The starting design was a 64-residue minibinder of three helices, set against a fibrinogen C-terminal domain-containing protein from the fish group Percomorphaceae. The target sequence may represent just one domain of that protein.

Target: MKTPFDNLLIAYAFFLSLLKTFGGKDCSKIRAQSPRAPSGVYVIQPAGNETRLRVYCEMRQTGGWIVIQRRSGGAVSFERGWAQYRHGFGSLTYDHWLGLDKMHMLTKDTDKVWTLRVDLWDHEGGYAFAEYRDFRIGDEGTAYRLHVGTYKGNAGDALRGAYPGADQNGAGFSTSDRDNDNCSPCIHGDVAFNRCTDKHGGGWWYSGCGSAALNGDWHSSDDPIGWGSGLHWLTWKPVPYSAKVSRMMIKSD

Starting design: MSMYEKIYEKLKGLTEEEVKETWEITIAIFDDFIEKNPPYASKARKELRQINKVFEKRLAELKQ

Co-folded model of the target and the binder:
Amino acid sequence: MKTPFDNLLIAYAFFLSLLKTFGGKDCSKIRAQSPRAPSGVYVIQPAGNETRLRVYCEMRQTGGWIVIQRRSGGAVSFERGWAQYRHGFGSLTYDHWLGLDKMHMLTKDTDKVWTLRVDLWDHEGGYAFAEYRDFRIGDEGTAYRLHVGTYKGNAGDALRGAYPGADQNGAGFSTSDRDNDNCSPCIHGDVAFNRCTDKHGGGWWYSGCGSAALNGDWHSSDDPIGWGSGLHWLTWKPVPYSAKVSRMMIKSD
Amino acid sequence: MSMYEKIYEKLKGLTEEEVKETWEITIAIFDDFIEKNPPYASKARKELRQINKVFEKRLAELKQ
């Protein structure tokens, strides 16, 4: 019987065997070339690019997924500025944001179709997901504009919205120091505000402001939750509710 | 060939920056294991310390 330590050494030997292979363009290609590749941190090099990226690959029977966002607690702050959301922050083996530049680099190749998967866990043991085919984001000049295609899942299509005018498809990314959220001002109930980030706290593809945002303040199950605060996906959990765990990941077809 | 010799041979083919990147990933792999497997944490830390010496040696050679 192999111990957990034996499995560590096997996984590390496999990592070493990949150091010189350019067939590792993304987690899907690593998985296809090495069907027993474990989930973990890998170095990838997207096609036609000299840049190498460190990513966490979530390896599944259906392929390898690059994790672009993970939330499981409050230890890593997501109340960050434009430069941090552009470059990435946190720990690849824990809560992190991969970085908008890296996400753009990965998804800009129009010869590939990328699927975005959003996994959501509530505080009561419940789980839901959303998948979007043809996920991509624009470059910094477009404010990393969000594009999502066909939805499937059971969390509901919150990126297109729980209500009229909530559609975030086509929205630019906003942070506390870079506003692209279409508020002039935004009005919610009897409250007016100039920036979605003033209420939500984290960077996201806000559109006046929309029905999904996963980069807000993390809340335990007994914390009071204000309007717009937390990790929310309104088609799954109407406000006020903040998810216990979120994970966003992308896979090439 | 020992695991440490295998690591060193892989590092010989890398630039200084690639060695630094590989070292960061190595630490992340072992740290993740240590957090998830407390009964094996001491054994994994001991192994990582030996691996770190290999990276230190190679980086010193590259900096010359």

The binder lay along a hydrophobic helix near the target's N-terminus. Its Phe30, Phe33 and Tyr40 covered a stretch including target Pro4, Phe5 and Leu8, while its Met3 and Ile7 met target Leu9, Tyr12 and Leu16. The binder's second helix also touched the target's strands, where binder Glu24 paired with Arg54, and binder Glu18 formed another salt bridge to Arg52 in a target loop.

All structures and binding effects described here were evaluated in silico, and none was measured. Each trial changed the best design so far, called the incumbent, and was compared with it.

## Trial 1: positions 21 and 47

The E21A/E47K variant, modelled in complex with the target, was seemingly a stronger binder and became the incumbent. Binder Glu21 had only grazed target Arg54, and alanine made no lasting contact in this model. On the third helix, Lys47 kept the glutamate's contact with target Phe5 and added Leu9. Lysine's long hydrocarbon stem can lie against such residues while its charge stays in water. That may have helped, though the two changes were not separated.

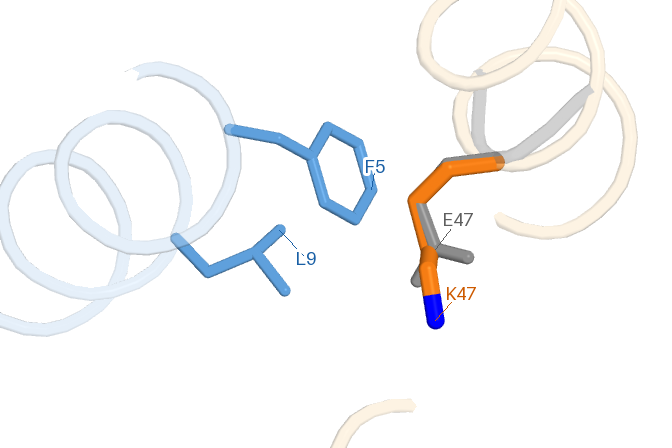
E47K beside target Phe5 and Leu9, with the old binder laid onto the new pose and, as in every close-up, the old side chain gray, the new one orange and target residues blue. Dashes in these pictures mark polar contacts in a single prediction; the text follows the consensus of the predictions, so the two can differ.

## Trial 2: positions 25, 37 and 40

Versus the incumbent, I25T/N37Y/Y40W was predicted to bind better, and all three changes were kept. The binder shifted on the target. Thr25 retained isoleucine's contact with target Phe15, added Gly40 and hydrogen-bonded to the backbone of Val41. Threonine suits such a boundary, offering a methyl group for packing and a hydroxyl for the strand.

Binder Tyr37 rested on target Pro4, which asparagine had hardly reached, and Trp40 covered Pro4 and Phe5 but lost the tyrosine's contact with Thr3. Aromatic rings stack well on proline, so either site could have contributed.

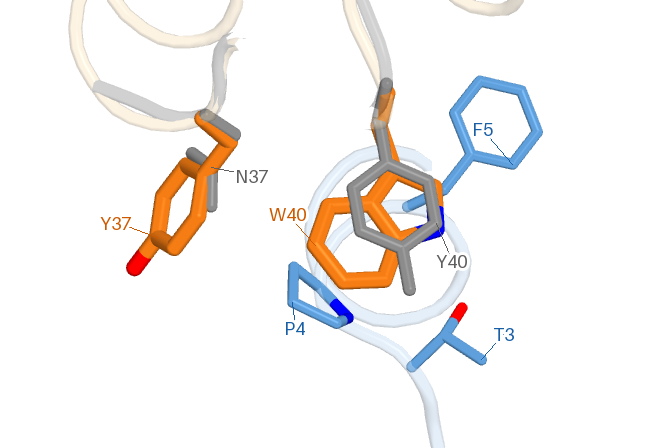
Y40W and N37Y with target Thr3, Pro4 and Phe5, the old binder overlaid on the new pose.

## Trial 3: positions 22 and 29

T22A/I29M likely favored complex formation, according to the model, and was carried forward. Binder Ile29 had packed against target Phe15, whereas the longer, flexible methionine also reached Ala11 and Tyr12. Ala22 only brushed target Phe15 and Leu19, where threonine had packed, and binder Ala28 gained target Thr93. Broader coverage of the hydrophobic helix by Met29 was a plausible reason for the gain.

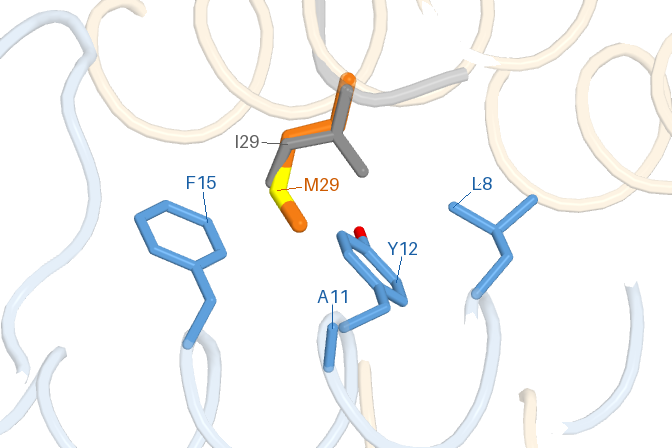
I29M among target Leu8, Ala11, Tyr12 and Phe15.

## Trial 4: positions 21 and 40

Modelled with the target, A21L/W40Y appeared to be a weaker binder and was set aside. By now binder Ala21 sat against target Val41 and Tyr42. Leucine instead touched target Phe22, Val43 and Arg52, and the salt bridge from binder Glu17 to target Arg54 disappeared. Tyr40 met the same residues as the incumbent's tryptophan, target Thr3, Pro4 and Phe5. The rearrangement suggested that leucine was too bulky for its site, although the smaller ring at 40 may also have mattered.

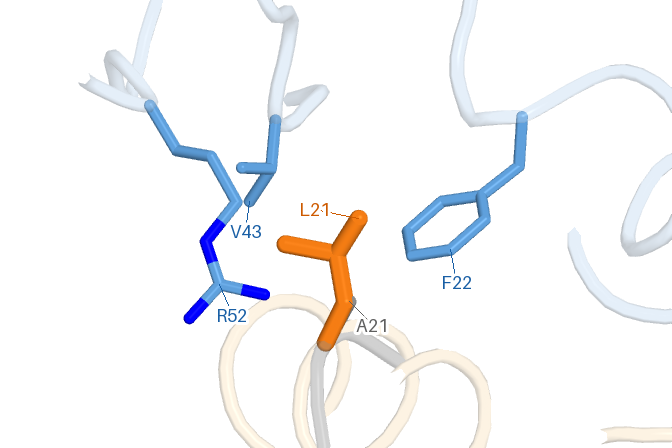
A21L with target Phe22, Val43 and Arg52, the old binder overlaid on the new pose.

## Trial 5: positions 20 and 47

Against the incumbent, K20L/K47R was computed to bind worse and was dropped. Binder Lys20 had lain against target Arg54, which leucine scarcely reached. Arg47 kept target Phe5 and added Leu9. The lost packing at 20 may have outweighed that addition, but the contacts gave no clear explanation.

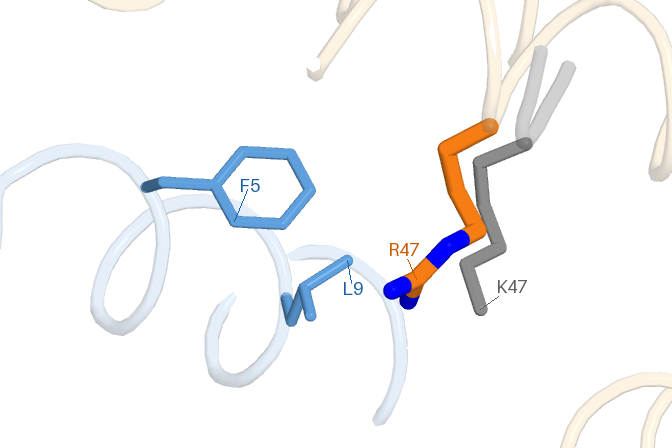
K47R beside target Phe5 and Leu9.

## Trial 6: positions 18 and 24

E18Q/E24D was predicted to disfavor complex formation, so both glutamates stayed. Binder Gln18 still touched target Val43, but exchanged the salt bridge to Arg52 for a hydrogen bond to the backbone of target Phe22. Binder Asp24 kept both partners, target Val41 and Arg54, while binder Lys20 lost Arg54. Removing a charge opposite an arginine was the likelier cost, though shortening the other acid could have added to it.

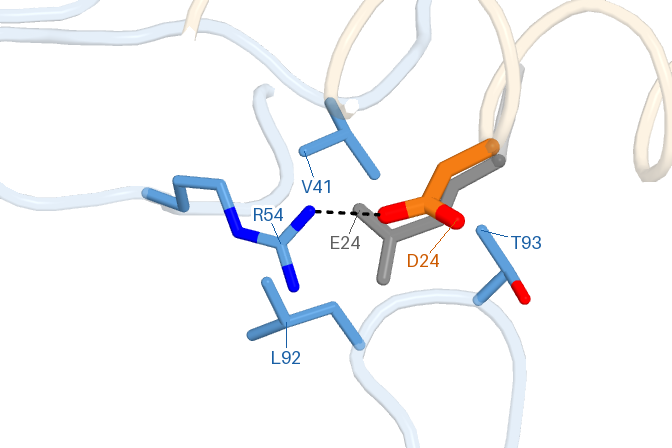
E24D with target Val41, Arg54, Leu92 and Thr93.

## Trial 7: position 29

The modelled M29V variant seemed a weaker binder and was not retained. Methionine's packing against target Ala11, Tyr12 and Phe15 gave way to glancing contacts with Leu8, Pro38 and Ser39. Binder Lys20 and Ala28 also lost their partners. This single change isolated the position, and suggested that valine was too short to engage the surrounding surface.

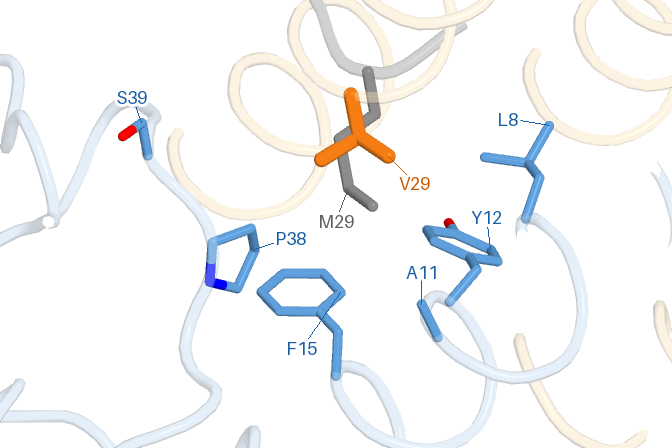
M29V among target Leu8, Ala11, Tyr12, Phe15, Pro38 and Ser39.

## Trial 8: positions 7, 28 and 32

Compared with the incumbent, I7T/A28L/D32N was expected to bind better, and it took over. Binder Ile7 had packed on target Tyr12 and Leu16. Threonine kept Leu16 and hydrogen-bonded to Tyr12, while binder Thr26 lost its own bond to that tyrosine. Binder Leu28 reached target Tyr56 in place of alanine's partner, Thr93, a reasonable hydrophobic pairing. Neither residue at binder position 32 held a target contact, and no one change could be credited.

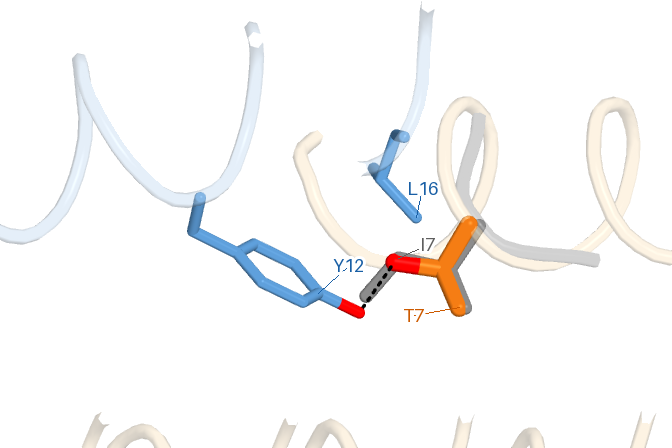
I7T beside target Tyr12 and Leu16.

## Trial 9: positions 12, 21 and 37

K12W/A21W/Y37M strongly disfavored complex formation in the prediction and was discarded. Binder position 12 made no steady contact before or after, and Met37 still met target Pro4. Trp21, like leucine earlier, left target Val41 and Tyr42 for Val43 and Arg52. Binder Glu17 again lost target Arg54, and Glu18 lost Val43. The repeated pattern suggested that bulk at 21 pushed the helix out of its close fit.

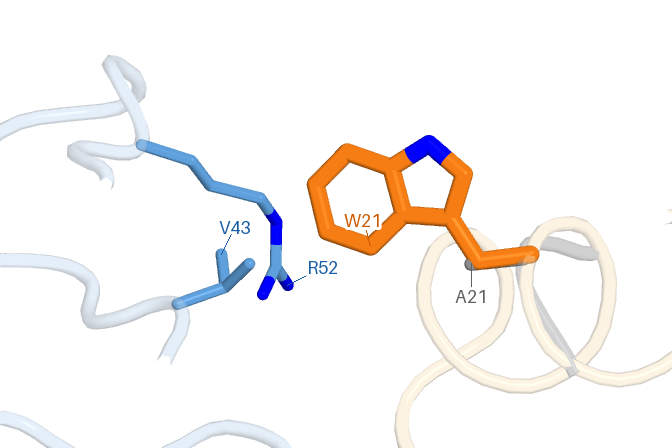
A21W with target Val43 and Arg52, the old binder overlaid on the new pose.

## Trial 10: positions 22, 28 and 33

In the modelled complex, A22L/L28Y/F33M looked like a much weaker binder, and the incumbent stood. Binder Leu22 kept target Leu19 but traded Phe15 for Leu18 and Phe22. Binder Tyr28 left target Tyr56 to pack on Val41, Leu92 and Thr93, hydrogen-bonding to Ser91 and the Leu92 backbone. Meanwhile binder Met33 touched only target Ala11, abandoning the phenylalanine's hold on Pro4, Phe5 and Leu8. New hydrogen bonds apparently could not offset the disrupted packing, though the blame could not be divided.

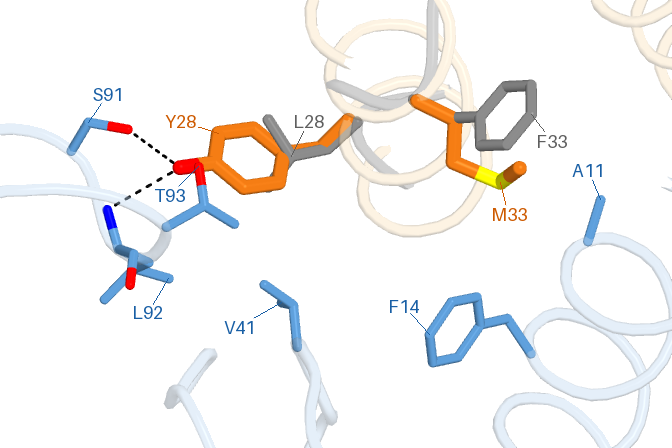
L28Y and F33M with target Ala11, Phe14, Val41, Ser91, Leu92 and Thr93, the old binder overlaid on the new pose.

## Trial 11: positions 17, 24 and 43

Relative to the incumbent, E17N/E24P/K43L was predicted to bind far worse and was rejected. Both binder glutamates had formed salt bridges to target Arg54, and neither replacement held any contact. The binder shifted, its Glu18 losing target Arg52 and Val43, although Leu43 kept the lysine's contact with target Phe5. Losing the charge pairs probably mattered, and proline, lacking a backbone amide hydrogen, may also have distorted the helix.

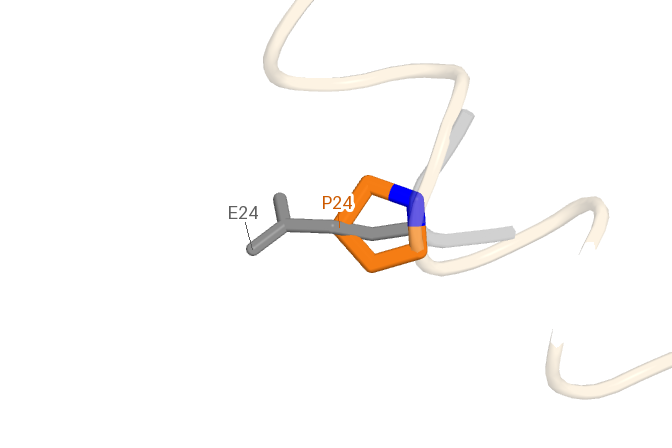
E24P, with the old binder overlaid on the new pose and no target residue near enough to draw.

## Trial 12: positions 6 and 11

K6I/L11R likely disfavored complex formation, as computed, and was not kept. Binder Lys6 and Leu11 had only skimmed target Leu16 and Leu19, respectively. Ile6 held no contact, Arg11 grazed target Tyr12, Leu16 and Lys20, and binder Ala22 lost target Leu19. A positive charge beside hydrophobic residues and a lysine may have been unwelcome, but such faint contacts explained little.

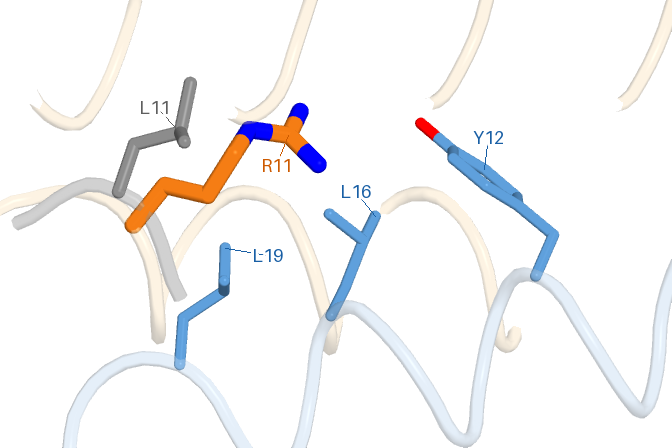
L11R near target Tyr12, Leu16 and Leu19.

## Trial 13: positions 7 and 21

The T7E/A21G variant was seemingly a far weaker binder when modelled, and it too was dropped. Binder Glu7 packed on target Tyr12 but lost threonine's hydrogen bond and its contact with Leu16. Gly21 lost target Val41 and Tyr42, and binder Glu24 also came off Val41. Glycine removes the methyl group and makes a helix more flexible, so position 21 could apparently be too small as well as too large. The added charge at 7 may have shared the cost.

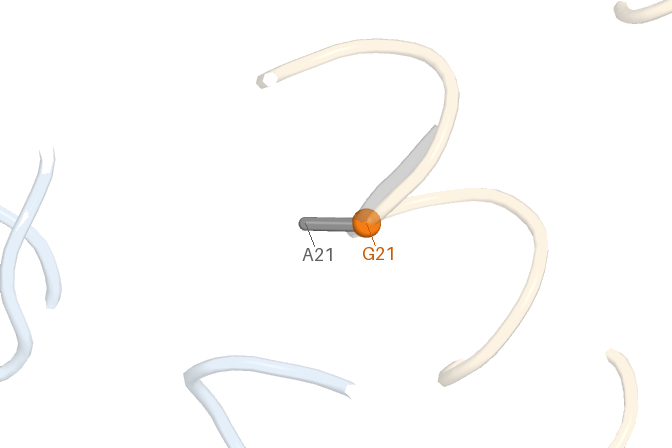
A21G, with the old binder overlaid on the new pose and no target residue within drawing range.

## Trial 14: position 29

Versus the incumbent, M29Y was predicted to bind better and was adopted. Tyrosine gave up methionine's contacts with target Ala11, Tyr12 and Phe15. It instead packed against Pro38 and hydrogen-bonded to the backbone of Ser39, in a target loop that valine had merely brushed. Binder Leu28 also gained target Thr93. With only one change made, the gain belonged to tyrosine, presumably because it combined reach, a ring and a hydroxyl suited to that loop.

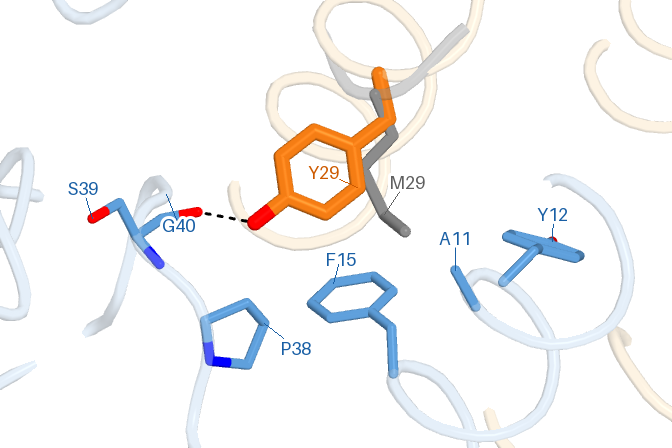
M29Y among target Ala11, Tyr12, Phe15, Pro38, Ser39 and Gly40.

## Trial 15: positions 18, 21 and 37

E18D/A21K/Y37H was computed to disfavor complex formation strongly and was set aside. Binder Asp18 lost target Val43 and the salt bridge to Arg52, while Lys21 lost Val41 and Tyr42. His37 remained on target Pro4. The binder moved, and its Glu17 parted from target Arg54. A shorter acid and a long positive side chain near the target's arginines plausibly combined to loosen this region.

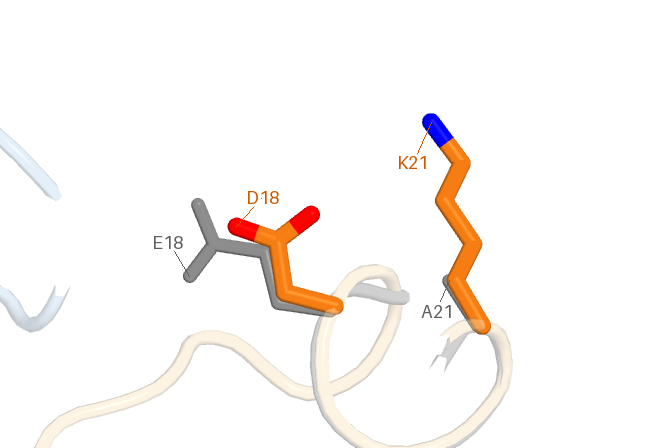
A21K and E18D, with the old binder overlaid on the new pose and no target residue close enough to show.

## What the target wants

The best design came from trial 14 and carried I7T/E21A/T22A/I25T/A28L/I29Y/D32N/N37Y/Y40W/E47K. It was predicted to bind far better than the start, with a confidently modelled interface.

Final design: MSMYEKTYEKLKGLTEEEVKAAWETTILYFDNFIEKYPPWASKARKKLRQINKVFEKRLAELKQ

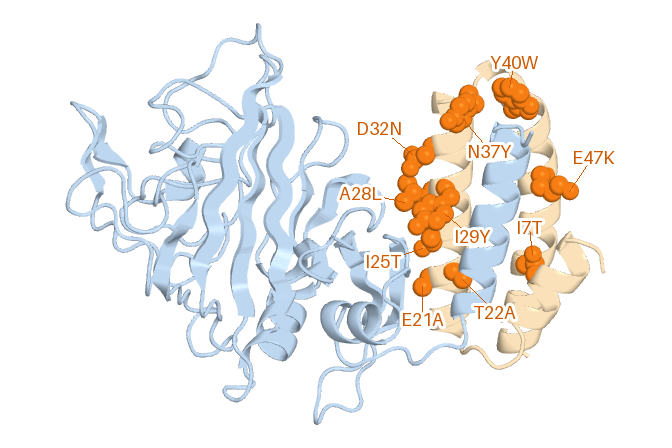
The final complex, with the target pale blue, the binder pale orange and side chains that differ from the start as orange spheres.

The predictions favored aromatic cover for the target's N-terminal region, with binder Phe30, Phe33, Tyr37 and Trp40 spread over Pro4, Phe5, Leu8 and Tyr12, and the stem of binder Lys47 against Phe5. Hydroxyl-bearing side chains suited the polar partners, with binder Thr7 at target Tyr12, Thr25 at the Val41 backbone and Tyr29 at the Ser39 backbone. Binder Leu28 supplied packing against target Tyr56 and Thr93.

The models also favored glutamates at binder positions 17, 18 and 24, facing target Arg52 and Arg54, and alanines at 21 and 22, where the helix approached closely. They argued against bulk or glycine at 21, valine at 29, proline within the second helix, shortened or neutralized acids, and loss of the ring at 33. Only the preference at 29 was tested by single changes, so the rest remained inferences from changes made together.